User: The target is Peptidase M15, with this sequence: MNLSPHFTFEELTASELAARQGIDNKPTDVKVINHLKFLAKNLEDVRECLGSPIHINSAYRCLMVNALLGSKPTSAHVKGLAADFVCPGFGSPKEIVKRLSSSNVAYDQLILEFDRWVHIGFSEEGYVPRKQTLIIDKQGTRQFK
The starting design is a 76-residue minibinder: MSLAERLKTLSEAFRLVASSEDDSQKKGFLSALRRYAKDPEERRAFREKLADPLREAERGGANSRFLREVREILRR

Predicted structure:
Amino acid sequence: MNLSPHFTFEELTASELAARQGIDNKPTDVKVINHLKFLAKNLEDVRECLGSPIHINSAYRCLMVNALLGSKPTSAHVKGLAADFVCPGFGSPKEIVKRLSSSNVAYDQLILEFDRWVHIGFSEEGYVPRKQTLIIDKQGTRQFK
Amino acid sequence: MSLAERLKTLSEAFRLVASSEDDSQKKGFLSALRRYAKDPEERRAFREKLADPLREAERGGANSRFLREVREILRR
Repeated sequence: MNLSPHFTFEELTASELAARQGIDNKPTDVKVINHLKFLAKNLEDVRECLGSPIHINSAYRCLMVNALLGSKPTSAHVKGLAADFVCPGFGSPKEIVKRLSSSNVAYDQLILEFDRWVHIGFSEEGYVPRKQTLIIDKQGTRQFK
Repeated sequence: MSLAERLKTLSEAFRLVASSEDDSQKKGFLSALRRYAKDPEERRAFREKLADPLREAERGGANSRFLREVREILRR
């Protein structure tokens, strides 16, 4: 099911961990589905900003998948408001974070994770995004620049 | 992942899922539990681990259908 021109429900709910473990990672709650539509719309802005297709590594996580990954239950992935991605046609994860942090994309949180992918999270409609830009790696969490 | 790690993870997830109004969280949890409970040793371990959480969730007014499904999966 297309949520936007370039993003599908299947792509934003796919989980390699869920598939390996036989876990149902398909949201049915209307609020979560509406969040995924909002996420897809914002990811179109990201794609336009970077000028190249983006590859979604992970987006929606049900509570069970999220727990198996050791993530906090408050993660934006559980709400359907975050995605981890790469964009090889544009550049490295670090270059992606640099470009998006200087853009007008209205992210709440943008994280360079382990120098391997980008985490982007969005606020619910009606809330002011923080535009928080971070690095997470084995040294911990710190501000980007 | 060790049995001990699966027991801890499932127990923590159970409490969150039981208190959630989102039925798809219950589906995700139940699918994982069904997979792990195929092994009789793991099923027994999960039954023991979840006994108190199930009673607590029932006392707290959690969805009775969900609790019944969890108990059914763990029945031997």
Where do they meet?

Advisor: The binder's first helix lies against the target's largely hydrophobic L63, M64, A67 and L68. Its second helix reaches the target's Y60 and C62, a loop running from G22 to D29, and nearby R20 and Q21. All structures and binding effects here are computed, and only experiments could confirm them. Each design is compared with the template, the best one so far.

User: What does K27Y do? The binder's K27 forms a salt bridge with the target's D24.

Advisor: It scores far below the starting design, and no reliable pose emerges. Tyrosine has no positive charge to pair with the aspartate, which may explain the drop.

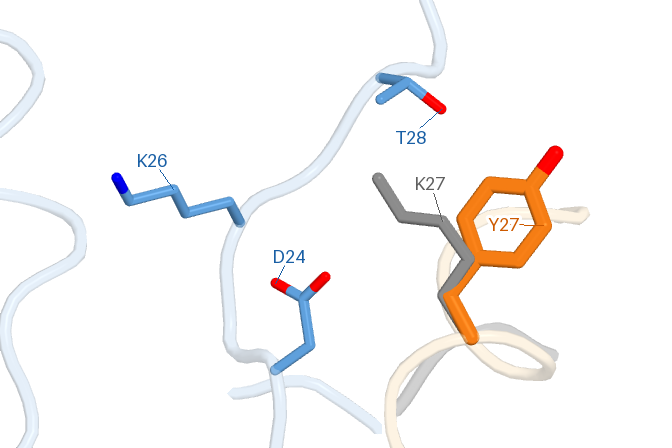
K27Y near the target's D24, K26 and T28, with the old side chain gray, the new one orange and target residues blue. These views use one predicted model apiece and draw its polar contacts as dashes; only those that persist from model to model count as bonds in the text.

User: And Q25L+F29R? Q25 hydrogen-bonds to the target's Y60 and L63 backbone and packs against C62 and L63, while F29 rests on its M64.

Advisor: Predicted binding is much worse, with no dependable pose. Leucine cannot make glutamine's side-chain hydrogen bonds, and arginine brings charge to a greasy spot. Either could be responsible.

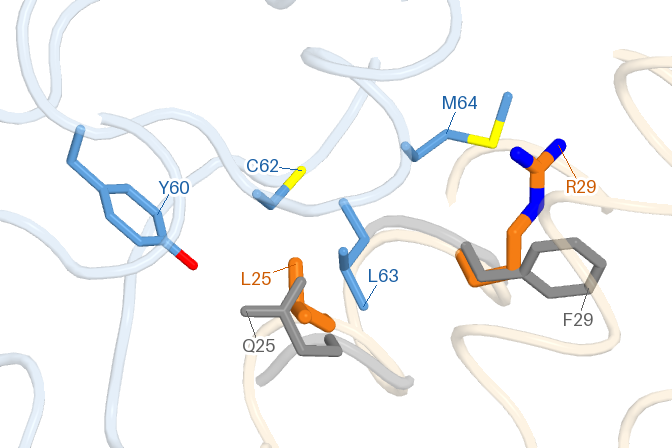
Q25L+F29R laid onto the earlier design's pose, beside the target's Y60, C62, L63 and M64.

User: What about M1K+F29V? M1 touches the target's L68, and F29 its M64.

Advisor: This design is superior by the score and becomes the template. K1 still leans on L68 and adds a hydrogen bond to its backbone, while V29 stays against M64. The added bond may help, but the two swaps can't be separated.

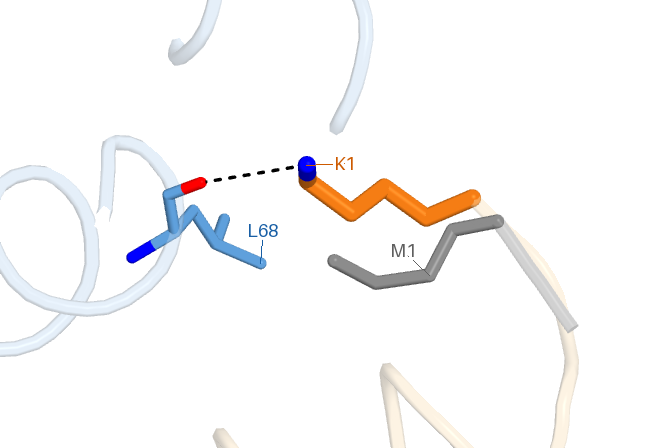
M1K beside the target's L68.

User: How does K1Y+D22N fare? K1 has that hold on L68, and the binder's D22 sits against the target's like-charged D29.

Advisor: It scores far below the template. Y1 keeps the backbone bond and spreads onto the target's L17 and Q21, and N22 hydrogen-bonds to D29. The binder's V29 loses touch with M64, but the contacts don't account for so large a fall.

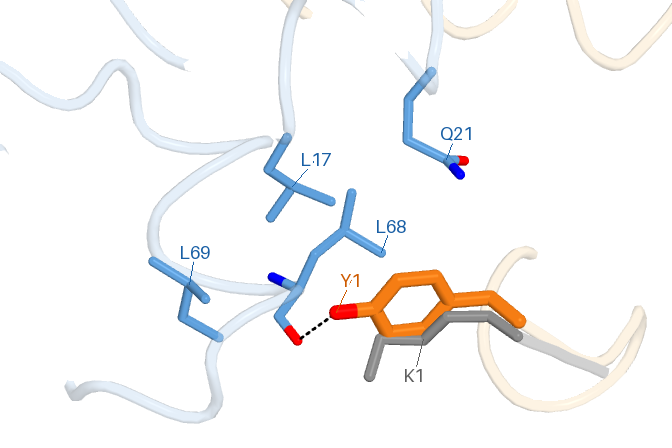
K1Y among the target's L17, Q21, L68 and L69.

User: And K27R? In this template, K27 only packs against the target's D24.

Advisor: It is predicted to bind better and is carried forward. R27 makes a salt bridge with D24 and a hydrogen bond to the target's K26 backbone. Arginine's longer reach and broad guanidinium group probably let it serve both partners.

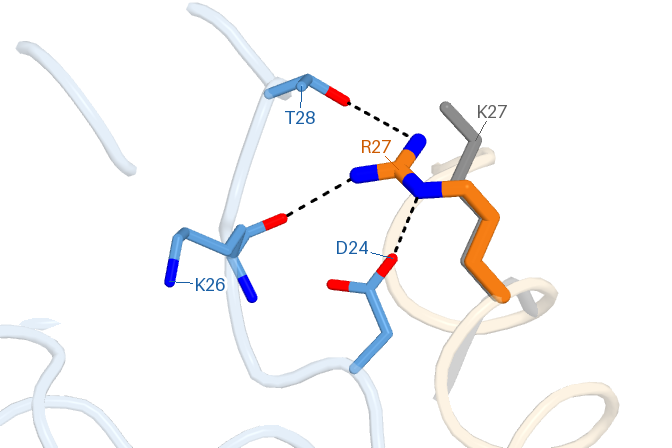
K27R with the target's D24, K26 and T28.

User: What happens with Y36F? Y36 hydrogen-bonds to the target's Q21.

Advisor: The score is essentially unchanged, so the template stays. F36 lacks the hydroxyl and settles against the target's L68. Either the bond matters little or the new packing compensates.

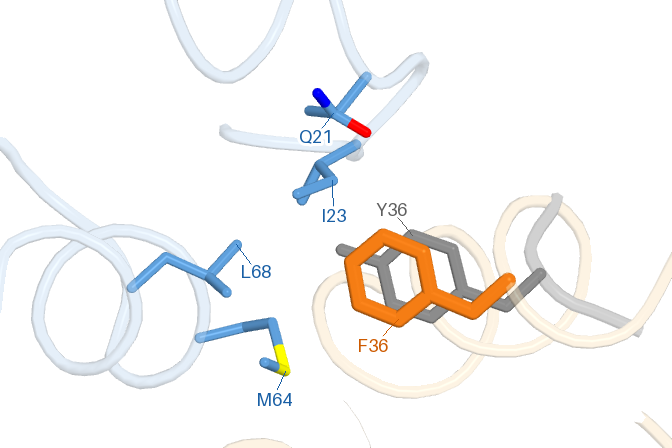
Y36F near the target's Q21, I23, M64 and L68.

User: What about T9I+A13V? T9 lies on the target's A67 and L68, and A13 on its M64.

Advisor: The pair scores above the template and replaces it. I9 covers the same two residues, and V13 reaches L63 as well as M64. Slightly larger, more hydrophobic side chains plausibly fit this nonpolar surface more snugly, though neither swap can take the credit alone.

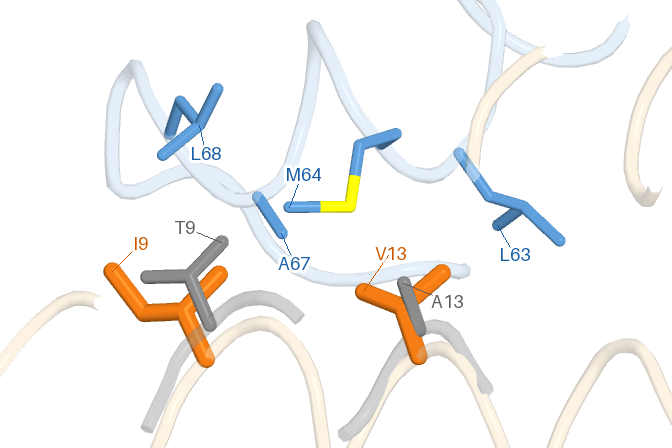
T9I+A13V against the target's L63, M64, A67 and L68.

User: And V29F+R35S? V29 now only grazes the target's M64, while R35 bonds to its R20 backbone and packs against Q21.

Advisor: This comes out level with the template, which is kept. F29 also just brushes M64, and S35 hydrogen-bonds to the Q21 backbone. One backbone bond may stand in for the other.

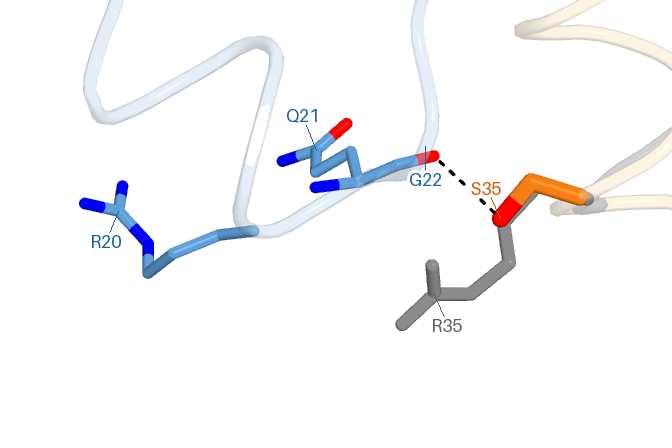
R35S near the target's R20, Q21 and G22.

User: How about L10I+R35E? L10 rests on the target's M64, and R35 meets its R20 and Q21.

Advisor: Predicted binding is about the same, and neither swap is kept. I10 stays on M64, while E35 scarcely reaches Q21. That even a charge reversal is tolerated suggests position 35 contributes little.

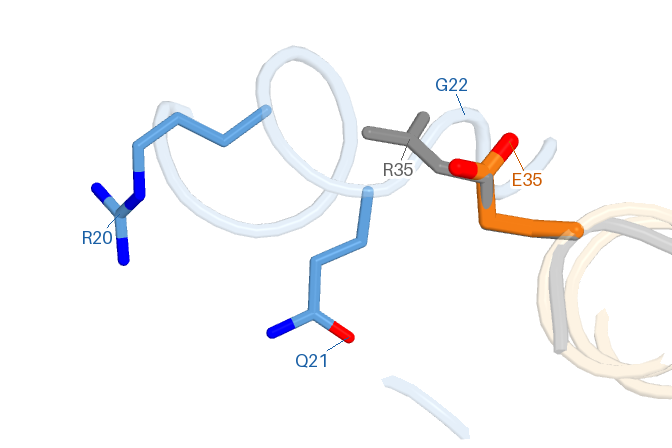
R35E near the target's R20, Q21 and G22.

User: What does D22T+G28M do? D22 is next to the target's D29, and G28 lightly skims its I23, D24, C62 and M64.

Advisor: It is far inferior by the score. T22 still touches D29, and M28 presses on all four of glycine's neighbors plus L63, while the binder's A32 comes off M64. Methionine may crowd a spot where the helix needs to lie close. However, both designs that replace D22 fall sharply, so that swap is suspect too.

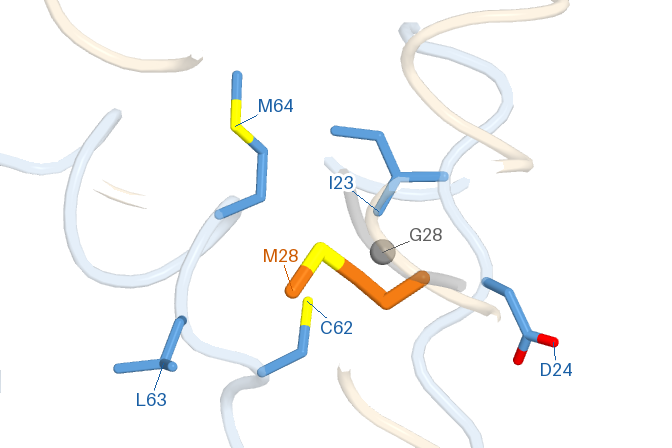
G28M among the target's I23, D24, C62, L63 and M64.

User: And V29F alone, where V29 hardly reaches the target's M64?

Advisor: It ties with the template, which stands. The ring makes only glancing contact with M64 too, so size seems unimportant here. That hints that M1K drove the earlier gain, although the template has changed since.

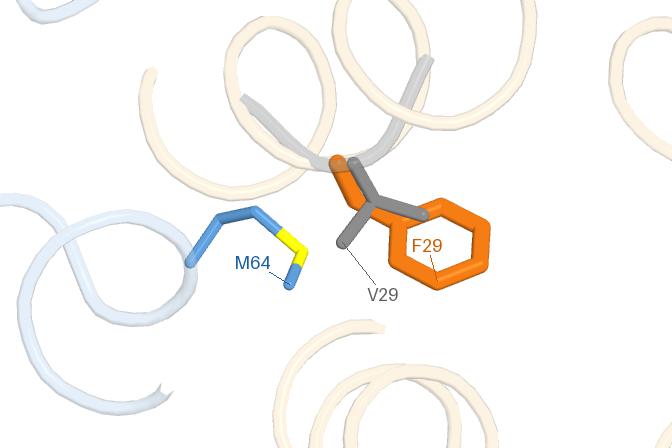
V29F beside the target's M64.

User: What about R27S+R35L? R27 holds the target's D24 and K26 backbone, and R35 contacts its R20 and Q21.

Advisor: This design is predicted to bind worse. S27 hydrogen-bonds to D24 but gives up the salt bridge and the K26 bond, and L35 only packs against Q21. Since position 35 has tolerated other swaps, losing R27 is the likelier cause.

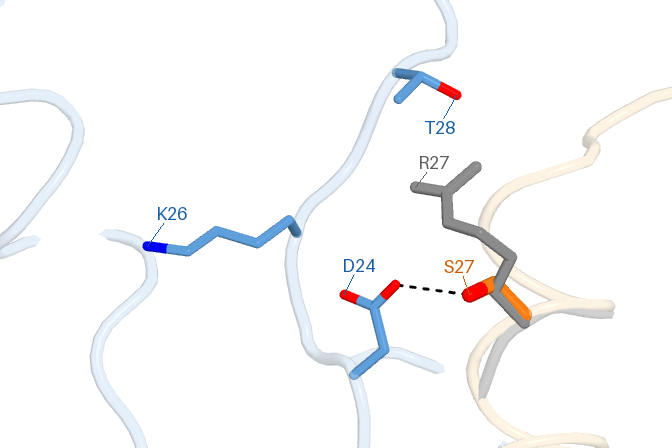
R27S with the target's D24, K26 and T28.

User: And L10F+R35S? L10 touches the target's M64, and R35 its R20 backbone and Q21.

Advisor: The score barely moves, leaving the template in place. F10 rests on M64, and S35 again finds the Q21 backbone. Position 10 appears to accept hydrophobic side chains of various shapes.

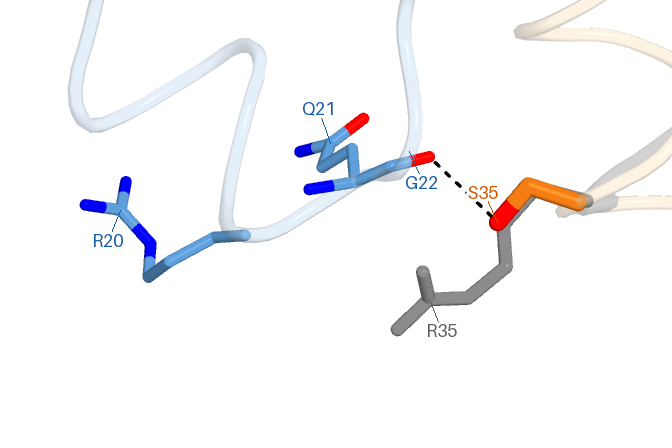
R35S beside the target's R20, Q21 and G22.

User: How does V13M+R27L do? V13 sits on the target's L63 and M64, and R27 pairs with its D24 and bonds to K26.

Advisor: It scores far below the template. M13 extends to A67, while L27 touches D24 without any polar bond. A hydrophobic group against an aspartate is probably costly, and methionine may also be too long.

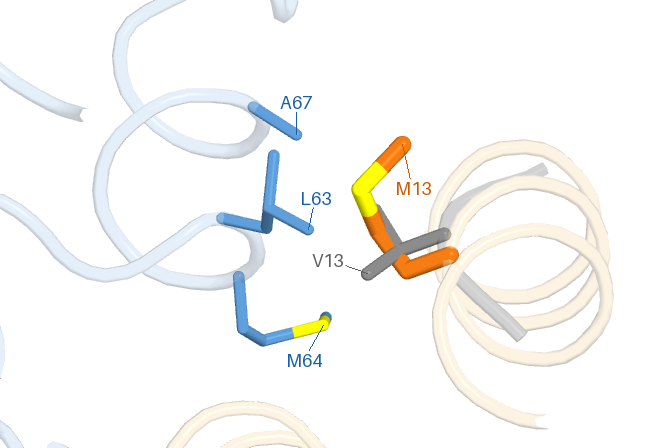
V13M against the target's L63, M64 and A67.

User: What about R35S by itself, given R35's contacts with the target's R20 and Q21?

Advisor: Predicted binding is comparable, so R35 remains. S35 bonds to the Q21 backbone, and the binder's Y36 now packs against Q21. Tested alone, the arginine appears dispensable.

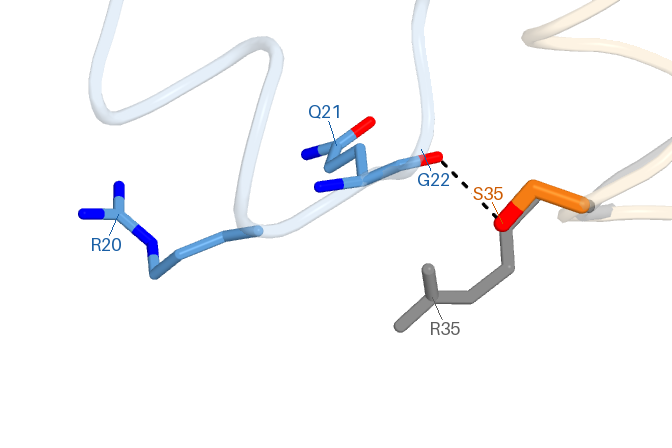
R35S alone, near the target's R20, Q21 and G22.

User: And S20T? The binder's S20 is in a loop, with no lasting contact with the target.

Advisor: It scores on a par with the template and isn't adopted. T20 makes no lasting contact either, so the extra methyl group probably has nothing to act on.

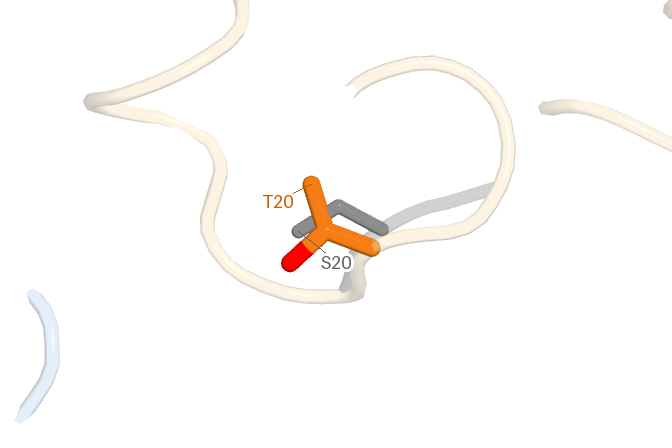
S20T, with no target residue close enough to draw.

User: What happens with I9V+Q25V? I9 covers the target's A67 and L68, while Q25 bonds to its Y60 and L63 backbone.

Advisor: The design is far inferior by the score and has no trustworthy pose. Position 9 held a pose with threonine, which is about valine's size, so Q25V is the stronger suspect. Both designs that put a hydrophobic residue at 25 lose their pose, though each carries a second swap.

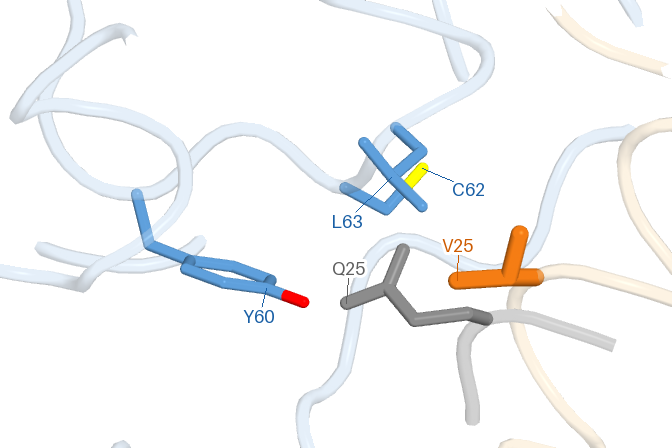
Q25V near the target's Y60, C62 and L63.

User: And V13I+S31A? V13 contacts the target's L63 and M64, and S31 packs against its I23 and D24, bonding to the D24 backbone.

Advisor: This is predicted to bind much worse. I13 adds A67, but A31 keeps only I23, and the binder's A32 and Y36 lose their holds on the target's I23 and Q21. The missing hydroxyl could loosen the second helix, or the extra bulk at 13 could shift the binder.

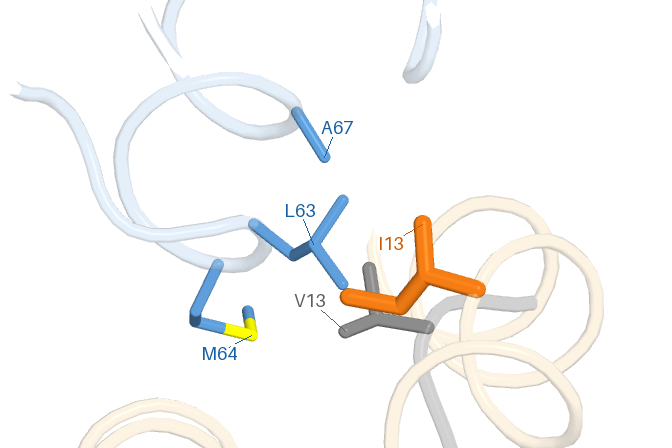
V13I against the target's L63, M64 and A67.

User: What about V13I+R27E? V13 lies on the target's L63 and M64, and R27 engages its D24 and K26.

Advisor: It scores far below the template. I13 touches M64 and A67 but leaves L63, and E27 puts a negative charge beside D24. Repulsion is a likely cause, although every design that enlarges V13 also drops steeply.

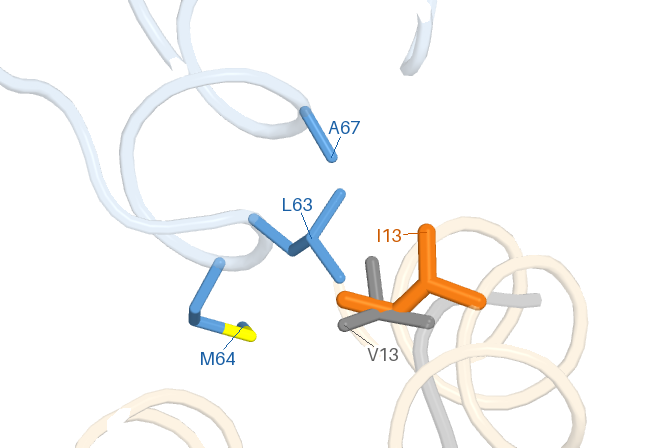
V13I beside the target's L63, M64 and A67.

User: Which design is best overall?

Advisor: The one carrying M1K+T9I+A13V+K27R+F29V. It scores far above the start, and its interface is predicted with confidence.
Its sequence is: KSLAERLKILSEVFRLVASSEDDSQKRGVLSALRRYAKDPEERRAFREKLADPLREAERGGANSRFLREVREILRR

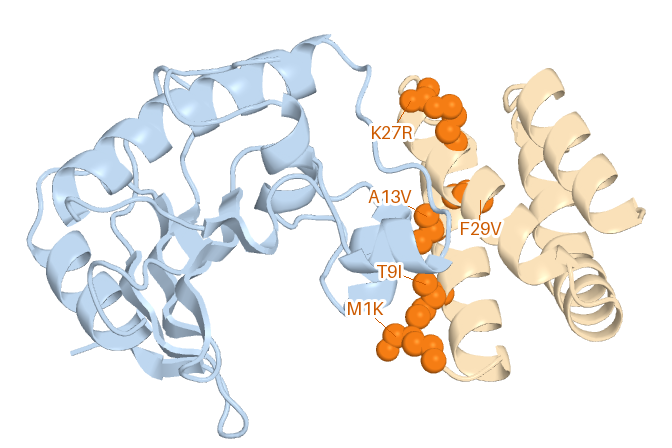
The final complex, with the target pale blue, the binder pale orange and the side chains that differ from the start as orange spheres.

User: So what does this target want from a binder?

Advisor: The predictions favor hydrophobic side chains over the target's L63, M64, A67 and L68: isoleucine at binder position 9, valine at 13 and a leucine-like or aromatic residue at 10, with K1 beside L68. On the second helix, they favor arginine at 27 for the target's D24 and K26 backbone, glutamine at 25 for its Y60 and L63 backbone, and serine at 31 for its D24 backbone. Binder positions 20, 29, 35 and 36 tolerate at least some change.

They disfavor losing the positive charge at 27, a hydrophobic residue at 25, anything larger than valine at 13, and bulk at 28. Tyrosine at 1 and replacing D22 or S31 also look risky. Apart from position 27, these warnings rest wholly on paired swaps and are less certain.